The binder covers a stretch of a TonB family protein from Mucilaginibacter pallidiroseus where the edge of a sheet lies beside a helix and nearby loops. It is a 79-residue minibinder with three helices and a strand that pairs with that edge. All structures and effects described here are model-based predictions, untested by experiment.

Target sequence: MACLCGNIRIYNSMRNRICLAVFILLSFGLKAQHQIKQKPKVYFDDTEIYPKFPGGIGAFNQYIEQNLGWPEGKKSPGKVIVSFVIEKNGSVSHARIVKPFSAEYDVAVLKVIKNSPKWIPGFIVKSGSKMPIRKQFSVPIVFSN

Starting binder: SIHVFLFPGDPGEFDLGQYSEKELEELLEFLKKNRPEFYEKARKAFEEYKKNPEKYEEFERKFKEIMRKFWEEYILNDQ

A model of the two together, with the target as the first chain:
Amino acid sequence: MACLCGNIRIYNSMRNRICLAVFILLSFGLKAQHQIKQKPKVYFDDTEIYPKFPGGIGAFNQYIEQNLGWPEGKKSPGKVIVSFVIEKNGSVSHARIVKPFSAEYDVAVLKVIKNSPKWIPGFIVKSGSKMPIRKQFSVPIVFSN
Amino acid sequence: SIHVFLFPGDPGEFDLGQYSEKELEELLEFLKKNRPEFYEKARKAFEEYKKNPEKYEEFERKFKEIMRKFWEEYILNDQ
């Protein structure tokens, strides 16, 4: 589903891969080739790659779920939105609550975000070199039944 | 259960190319659970794209607009 018609900046040089993937899907319908991606890539100048939690978004979800829990056993549905920065070295900084839900949940959310392991730094390509970047994220943490 | 998804800090910064296919599936699942009307709009856009893969730029533009509206309503306005 990610960027199947080759055109512009999709994971930098993925345009060629997307055109090939679309052709293969139309001709053979093979998902295995689509699953083998993540090989080394050639990046165009000015391409930006965001920081990644180790193991990806799924691992981030698991980290939050395993380390946050339902504060004090309450099962109240709700939402807390936290903002934070991933620094050039991958550390988390500037964690703050953007949309509070309750003091108990908000404190728990800030704690789990501040205790995050280091992220894989993002970068931008300049003159063929990868230059680390800082990137701000917003995360809704939704408590539901 | 606890459900999260990682969004850019600015709604105009949503970049479809930053997500793998699996991550986009997780985004769609998040939308479906939290704002089903936005899930349906996103799903429809993907279906239209599958019919006309050469129109990726139109799809990307439409998807970013769906996400921008979702962001405003869900992150800023707390719908």
């Amino acid at each position: 589903m990610a960027c199947l018609c080759g055109n512009i900046r999709i994971y930098n040089s993925m345009r060629n891969r997307i055109c090939l993937a679309v052709f293969i899907l139309l001709s053979f319908g093979l998902k295995a080739q689509h699953q083998i991606k993540q090989k080394p890539k050639v990046y165009f100048d000015d391409t930006e790659i965001y920081p990644k939690f180790p193991g990806g978004i799924g691992a981030f979800n698991q980290y939050i779920e395993q380390n946050l829990g339902w504060p004090e056993g309450k099962k109240s549905p709700g939402k807390v939105i936290v903002s934070f920065v991933i620094e050039k070295n991958g550390s988390v900084s500037h964690a703050r609550i953007v949309k509070p839900f309750s003091a108990e949940y908000d404190v728990a959310v800030l704690k789990v975000i501040k205790n995050s392991p280091k992220w894989i730094p993002g970068f931008i390509v300049k003159s063929g070199s990868k230059m680390p970047i800082r990137k701000q994220f917003s995360v809704p943490i939704v408590f539901s039944n | 259960s606890i459900h999260v998804f990682l969004f850019p800090g600015d709604p105009g910064e949503f970049d479809l190319g930053q997500y793998s296919e699996k991550e986009l599936e997780e985004l769609l699942e998040f939308l479906k659970k939290n704002r089903p009307e936005f899930y349906e709009k996103a799903r429809k856009a993907f279906e239209e794209y599958k019919k006309n893969p050469e129109k990726y730029e139109e799809f990307e533009r439409k998807f970013k607009e769906i996400m921008r509206k979702f962001w405003e309503e869900y992150i800023l306005n707390d719908q």

Each candidate makes replacements in the parent sequence, the best binder so far, and is compared with it. Replaced residues always belong to the binder.

Do Asp15Val and Glu23Asp raise, lower or preserve predicted binding? Asp15, in a loop, grazes target Tyr50, and Glu23, in the first helix, rests against target Ile57.

Prediction: They raise it, and this candidate becomes the parent sequence. The binder repositions, with Val15 against Tyr50 and Asp23 still on Ile57. A nonpolar valine probably suits the aromatic ring better than a carboxylate does, though either replacement could be responsible.

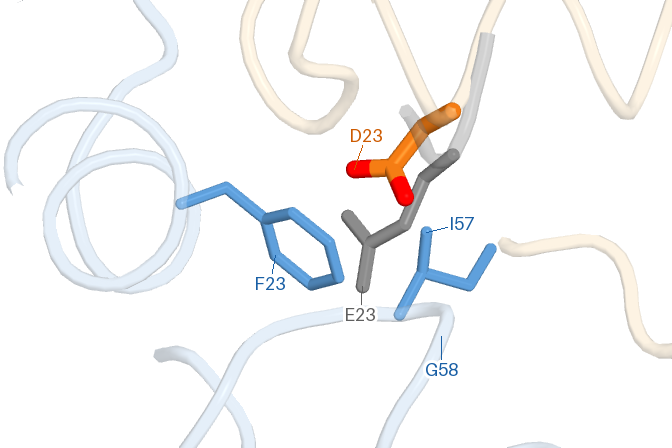
Glu23Asp near target Ile57 and Gly58, with the old binder laid onto the new pose, the old side chain gray, the new one orange and target residues blue. Dashes in these pictures mark polar contacts in a single prediction; some don't hold up in repeat predictions, and the text doesn't count them.

What impact do Leu24Val and Tyr49Arg have on predicted binding strength? Leu24, in the first helix, contacts target Ile36, while Tyr49, in the second, skims target His34, Gln35 and Ile36.

Prediction: Binding strength decreases. Neither new residue holds on to the target, and the binder moves. Losing nonpolar contact around Ile36 may be the cost.

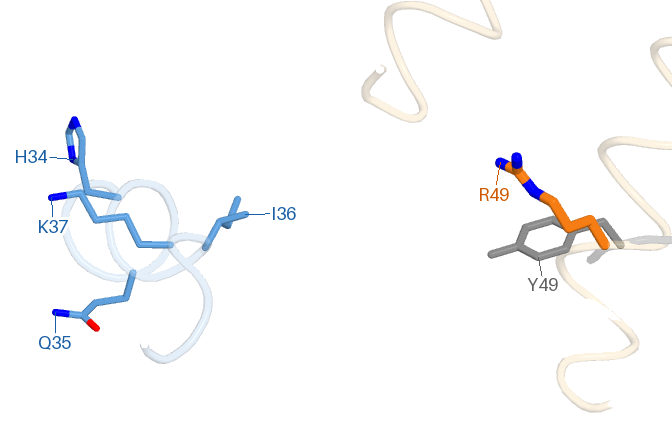
Tyr49Arg with target His34, Gln35, Ile36 and Lys37.

Is binding tighter, looser or the same with Val4Ile and Ile75Met? Val4, on the strand, nestles among target Phe60, Asn61, Ile64 and Ile141. Ile75, in the third helix, lies on target Ile81 and Pro140.

Prediction: Looser. Ile4 adds target Val139 but loses a backbone hydrogen bond to Asn61, and Met75 trades Ile81 for target Val142. Both remain nonpolar, so shape may be the issue at either site.

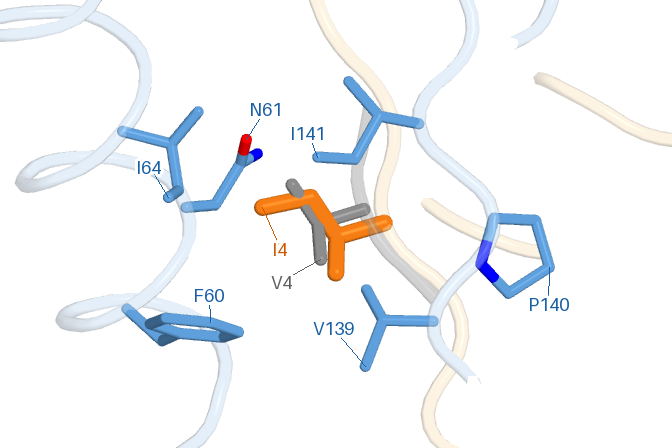
Val4Ile among target Phe60, Asn61, Ile64, Val139 and Ile141.

Suppose you might order Asp10Ser with Tyr56Phe: is it expected to bind better or worse than the parent sequence? Neither Asp10, in a loop, nor Tyr56, in the third helix, keeps hold of the target.

Prediction: Neither; it is about the same, so the parent sequence stays. The new residues also sit off the interface, where a lost charge or hydroxyl seems to matter little.

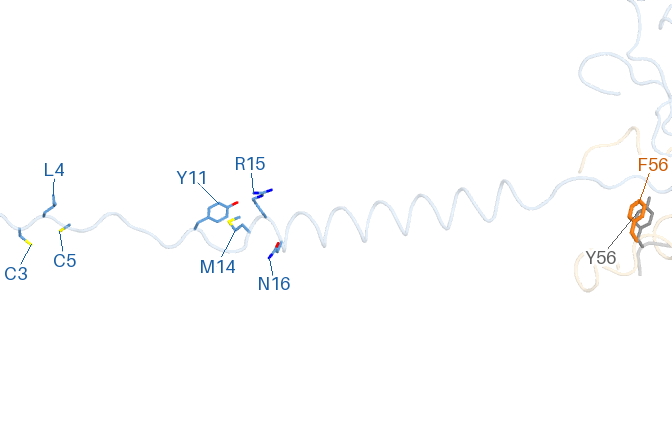
Tyr56Phe with target Tyr11, Met14 and Arg15.

How would you describe the impact of Ser20Asp and Asp23Glu? Ser20, in a loop, brushes target Ile36, and Asp23 leans on target Ile57.

Prediction: Negative, most likely. Glu23 keeps Ile57 and forms a salt bridge with target Lys52, while Asp20 has no lasting partner and the binder resettles. Exposed salt bridges often contribute little, which may be why this one does not rescue the pair.

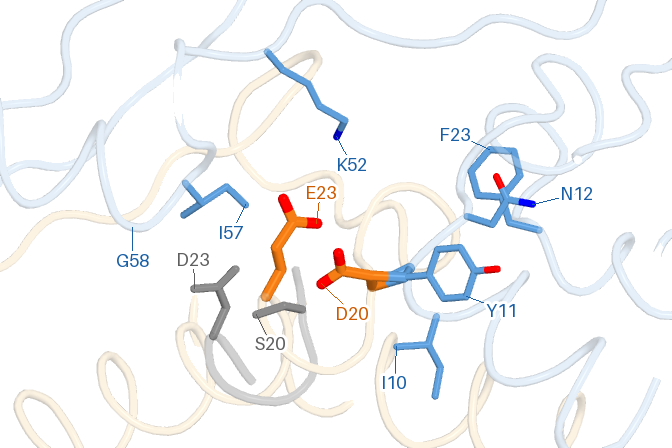
Asp23Glu and Ser20Asp with target Lys52, Ile57 and Gly58.

Do Phe7Lys and Leu16Phe raise, lower or preserve predicted binding? Phe7, on the strand, pairs its backbone with target Ser138 and covers target Pro140. Leu16, in a loop, has no regular target partner.

Prediction: They lower it. Neither new residue engages the target, and the binder slips, losing the pairing of its Gly9 with target Gln136. A flexible, charged lysine is probably a poor substitute for a ring lying against proline.

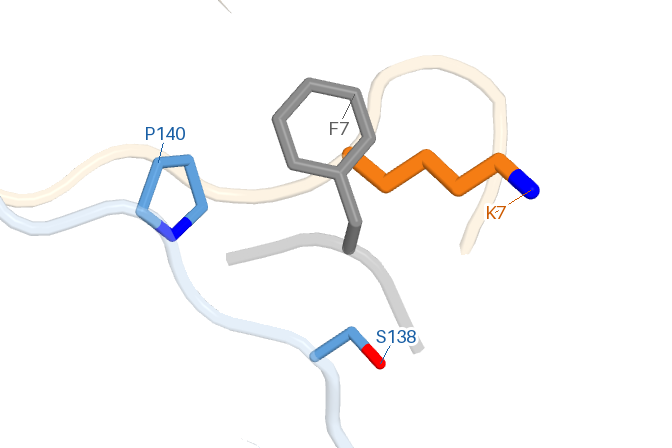
Phe7Lys beside target Ser138 and Pro140.

What does Leu6Ala do to predicted binding strength? Leu6 reaches from the strand to target Ile57, Phe60 and Phe137.

Prediction: Binding strength decreases. Ala6 retains only Phe60 of these and makes a backbone hydrogen bond to target Asn61. The binder shifts, and its Ser1 releases target Ser144. A methyl group seems too small to fill this hydrophobic space and hold the strand in place.

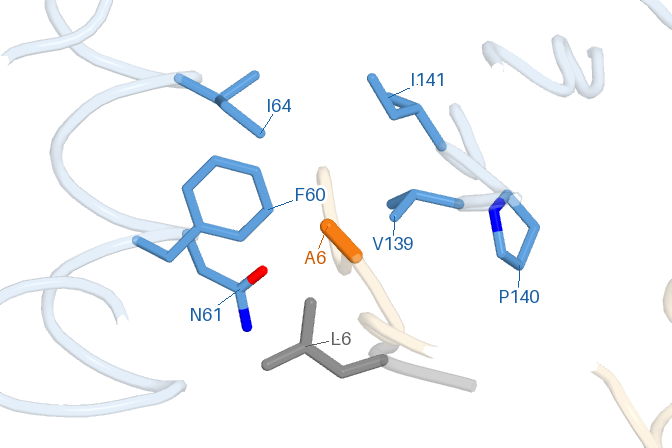
Leu6Ala near target Phe60, Asn61 and Val139, with the old binder laid onto the new pose.

What is your verdict on Phe7His with Tyr56Asn: tighter, looser or the same? Phe7 contacts target Ser138 and Pro140, while Tyr56 stays off the interface.

Prediction: Looser. His7 preserves the backbone pairing with Ser138 but lets go of Pro140, suggesting that a smaller, more polar ring covers proline less well. Asn56 engages nothing on the target, though it could affect its own helix.

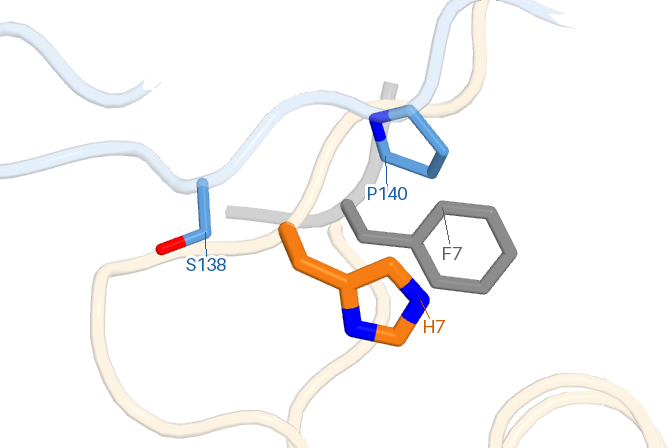
Phe7His beside target Ser138 and Pro140.

Would you expect Leu6Ser with Tyr56Leu to bind better or worse than the parent sequence? Leu6 sits against target Ile57, Phe60 and Phe137, and Tyr56 has no target partner.

Prediction: Much worse; binding drops sharply. Ser6, like alanine, keeps Phe60 and bonds through its backbone to target Asn61, while the strand's tip leaves target Ser144. A small polar residue probably fits this oily site badly, although Leu56, still off the interface, may contribute.

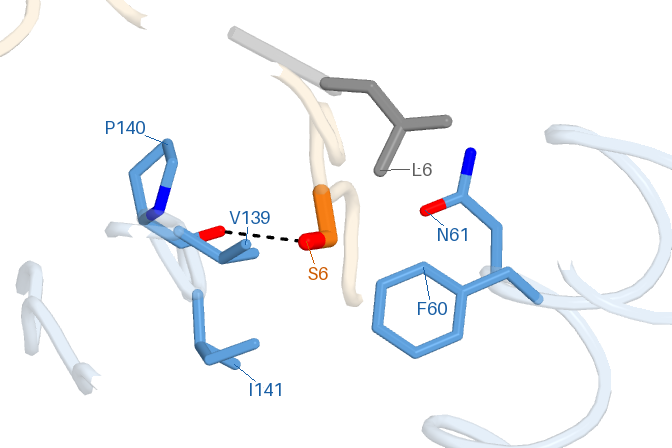
Leu6Ser near target Phe60, Asn61 and Val139, with the old binder laid onto the new pose.

How would you rate the impact of Lys64Gly? Lys64 lies in the third helix and makes no lasting contact with the target.

Prediction: Negative, most likely. Gly64 makes none either, so contacts do not explain the result. Glycine tends to destabilize helices, and may loosen one that carries interface residues farther along.

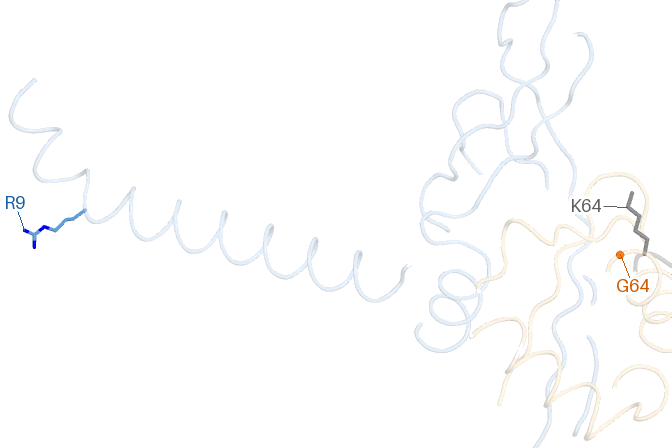
Lys64Gly with target Arg9.

Does Leu6Ala together with Gly17Pro raise, lower or preserve predicted binding? Leu6 contacts target Ile57, Phe60 and Phe137, while Gly17 sits in a loop, free of the target.

Prediction: It lowers it. Ala6 meets Phe60 and target Val139, Pro17 grazes target Lys37 and Lys39, and the binder is displaced. Stiffening the loop apparently cannot make up for the missing leucine.

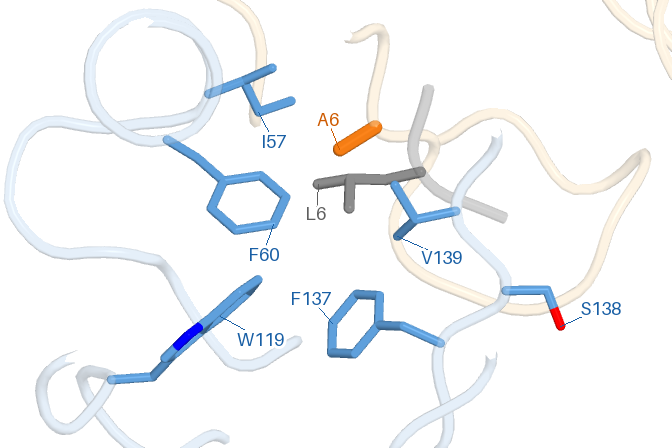
Leu6Ala among target Ile57, Phe60, Trp119, Phe137 and Val139.

What impact does Tyr74Ala have on predicted binding strength? Tyr74, in the third helix, lies against target Lys79.

Prediction: Binding strength decreases greatly. Ala74 offers Lys79 only a backbone hydrogen bond, and the binder changes position. An aromatic ring can cradle lysine's long side chain, so it probably anchors this end of the helix.

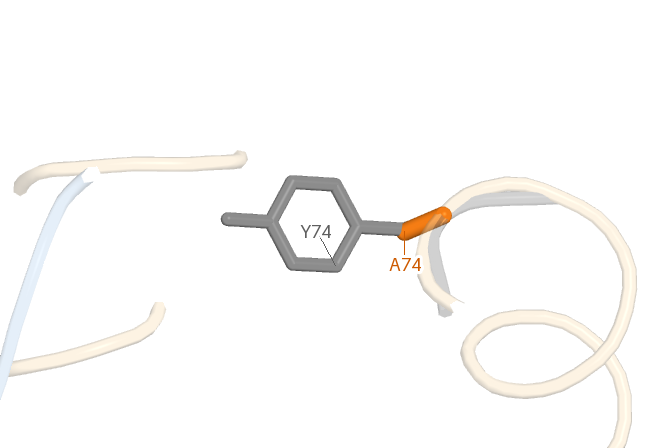
Tyr74Ala, with the old binder laid onto the new pose and no target residue near enough to draw.

Is binding tighter, looser or the same with Asp23Pro? Asp23 contacts target Ile57 from the first helix.

Prediction: Looser. Pro23 touches Ile57 and target Gly58, but the binder moves and the strand loses hydrogen bonds to target Asn61 and Ser144. Proline's rigid backbone may distort the helix enough to misalign the interface.

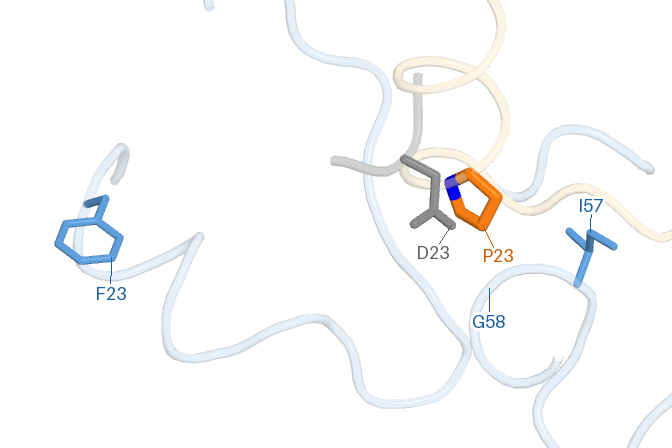
Asp23Pro near target Ile57 and Gly58.

If you ordered Leu6Phe with Lys22Glu, would you expect better or worse binding? Leu6 meets target Ile57, Phe60 and Phe137, while Lys22, in the first helix, has no target partner.

Prediction: Neither; it is about the same, and the parent sequence stays. Phe6 keeps those contacts and adds target Trp119 and Val139, while Glu22 remains unengaged. The site seems to need hydrophobic bulk, with no clear reward for exceeding leucine.

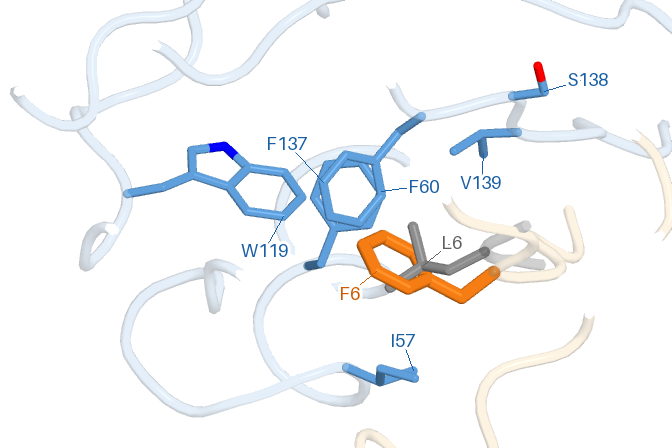
Leu6Phe among target Ile57, Phe60, Trp119, Phe137 and Val139.

How would you describe the impact of Pro11Gly and Ile75Phe? Pro11, in the loop after the strand, does not hold the target, and Ile75 rests on target Ile81 and Pro140.

Prediction: Strongly positive, most likely, and this becomes the parent sequence. Phe75 spreads across target Lys79, Pro140 and Val142, with a backbone hydrogen bond to target Lys99. Gly11 brushes target Ser138, with which binder Gly9 now pairs. A broad ring may cover the sheet better than isoleucine or methionine, and glycine may let the loop settle; their shares cannot be separated.

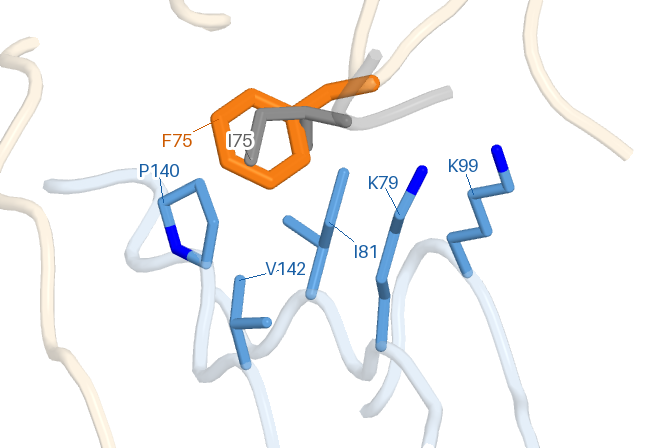
Ile75Phe with target Lys79, Ile81, Lys99, Pro140 and Val142.

Do Val4Thr and Val15Pro raise, lower or preserve predicted binding? Val4 sits among target Phe60, Asn61, Ile64 and Ile141, and Val15 rests on target Tyr50.

Prediction: They lower it sharply. Thr4 hydrogen bonds to the backbone of target Pro140 but loses Ile64 and Ile141, while Pro15 stays on Tyr50. A hydroxyl in this nonpolar pocket is a plausible cause, as is a constrained loop.

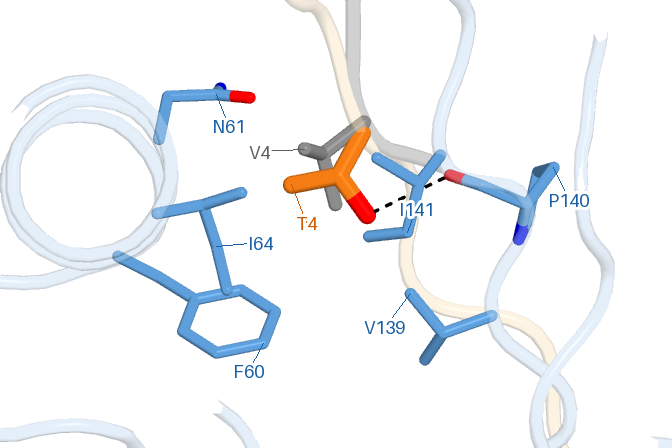
Val4Thr among target Phe60, Asn61, Ile64, Pro140 and Ile141.

What does Pro8Ala do to predicted binding strength? Pro8 ends the strand, against target Tyr50 and Phe137.

Prediction: Binding strength increases, making this the parent sequence. Ala8 keeps only Tyr50, but binder Val15 now reaches Phe137, binder Glu13 lies against Tyr50, and Gly11's backbone bonds to target Ser138. Removing proline's constraint probably lets the following loop fit more closely.

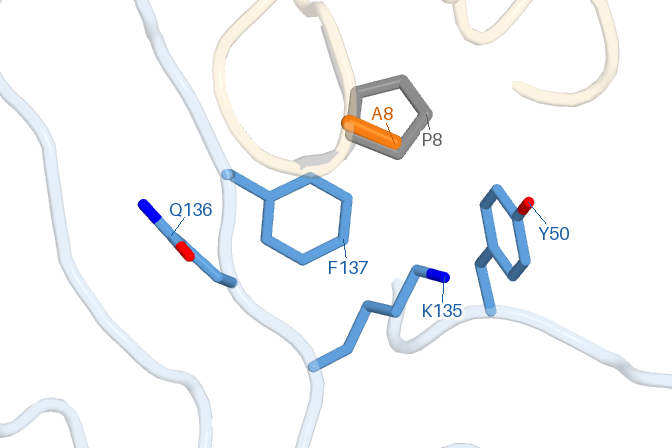
Pro8Ala with target Tyr50, Gln136 and Phe137.

What is your verdict on Phe7Gln with Tyr19Phe: tighter, looser or the same? Phe7 pairs with target Ser138 and covers target Pro140, while Tyr19, in a loop, contacts target Ile57.

Prediction: Much looser. Gln7 still meets Ser138 and Pro140, and Phe19 keeps Ile57, so their contacts do not explain the size of the drop. As with lysine and histidine, a polar side chain may replace phenylalanine poorly, though Tyr19's lost hydroxyl could also matter.

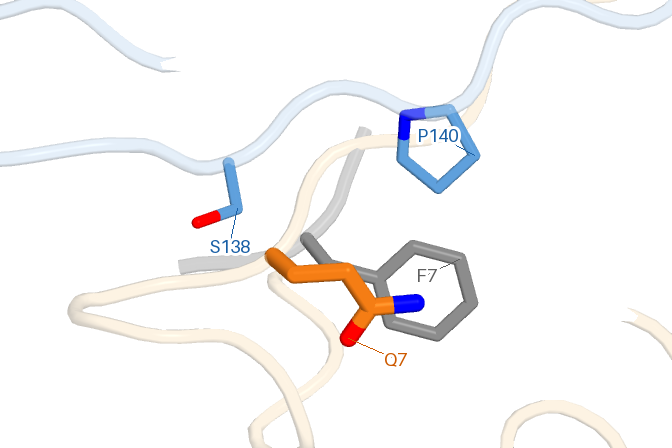
Phe7Gln beside target Ser138 and Pro140.

Is Asp10Glu expected to bind better or worse than the parent sequence? Asp10 now hydrogen bonds from its loop to target Gln136.

Prediction: Neither; it is about the same, and the parent sequence stays. Glu10 only skims Gln136 and target Ser138, suggesting that the hydrogen bond contributes little.

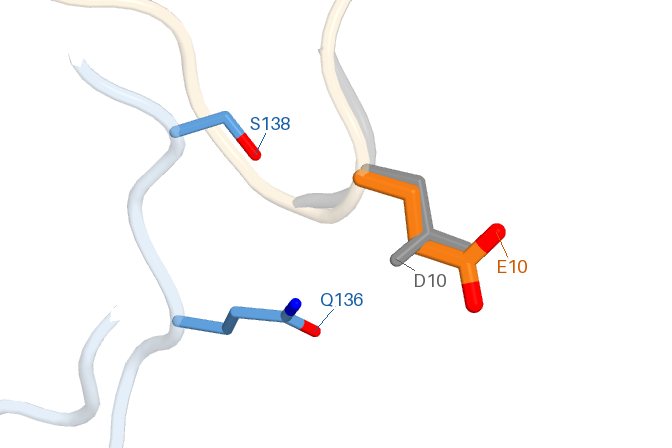
Asp10Glu beside target Gln136 and Ser138.

The best design carries Pro8Ala, Pro11Gly, Asp15Val, Glu23Asp and Ile75Phe. It is predicted to bind far better than the starting binder, and its modelled interface is confident.

Final binder: SIHVFLFAGDGGEFVLGQYSEKDLEELLEFLKKNRPEFYEKARKAFEEYKKNPEKYEEFERKFKEIMRKFWEEYFLNDQ

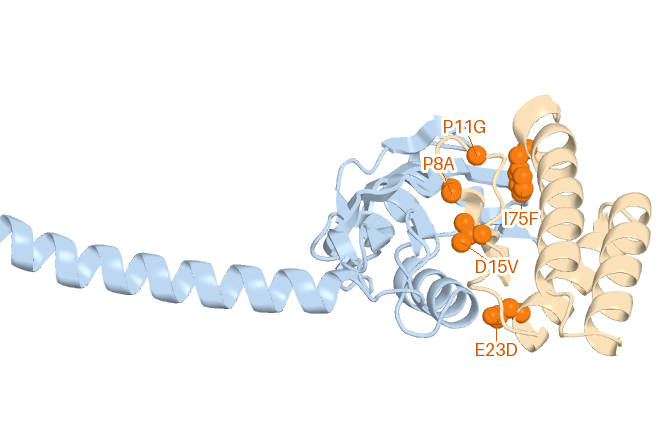
The final complex, with the target pale blue, the binder pale orange and side chains that differ from the start as orange spheres.

For this target, the predictions favor a binder strand paired along the sheet edge from target Gln136 to Ser144 and secured by nonpolar side chains. These are valine at binder position 4, facing target Phe60, Ile64 and Ile141; leucine or phenylalanine at 6, toward target Phe137; and phenylalanine at 7, over target Pro140. Beyond the strand, they favor alanine at 8 and glycine at 11, with valine at 15 against target Tyr50 and aspartate at 23 beside target Ile57. The third helix does best with aromatic rings at 74 and 75, covering target Lys79 and the neighboring sheet. Position 10 appears tolerant.

The predictions discourage small residues at binder positions 6 and 74, glycine at 64 and proline at 8 or 23. Polar residues at 4 or 7 also look unfavorable, although that evidence, like the support for 11, 15, 75 and aspartate at 23, comes from paired replacements.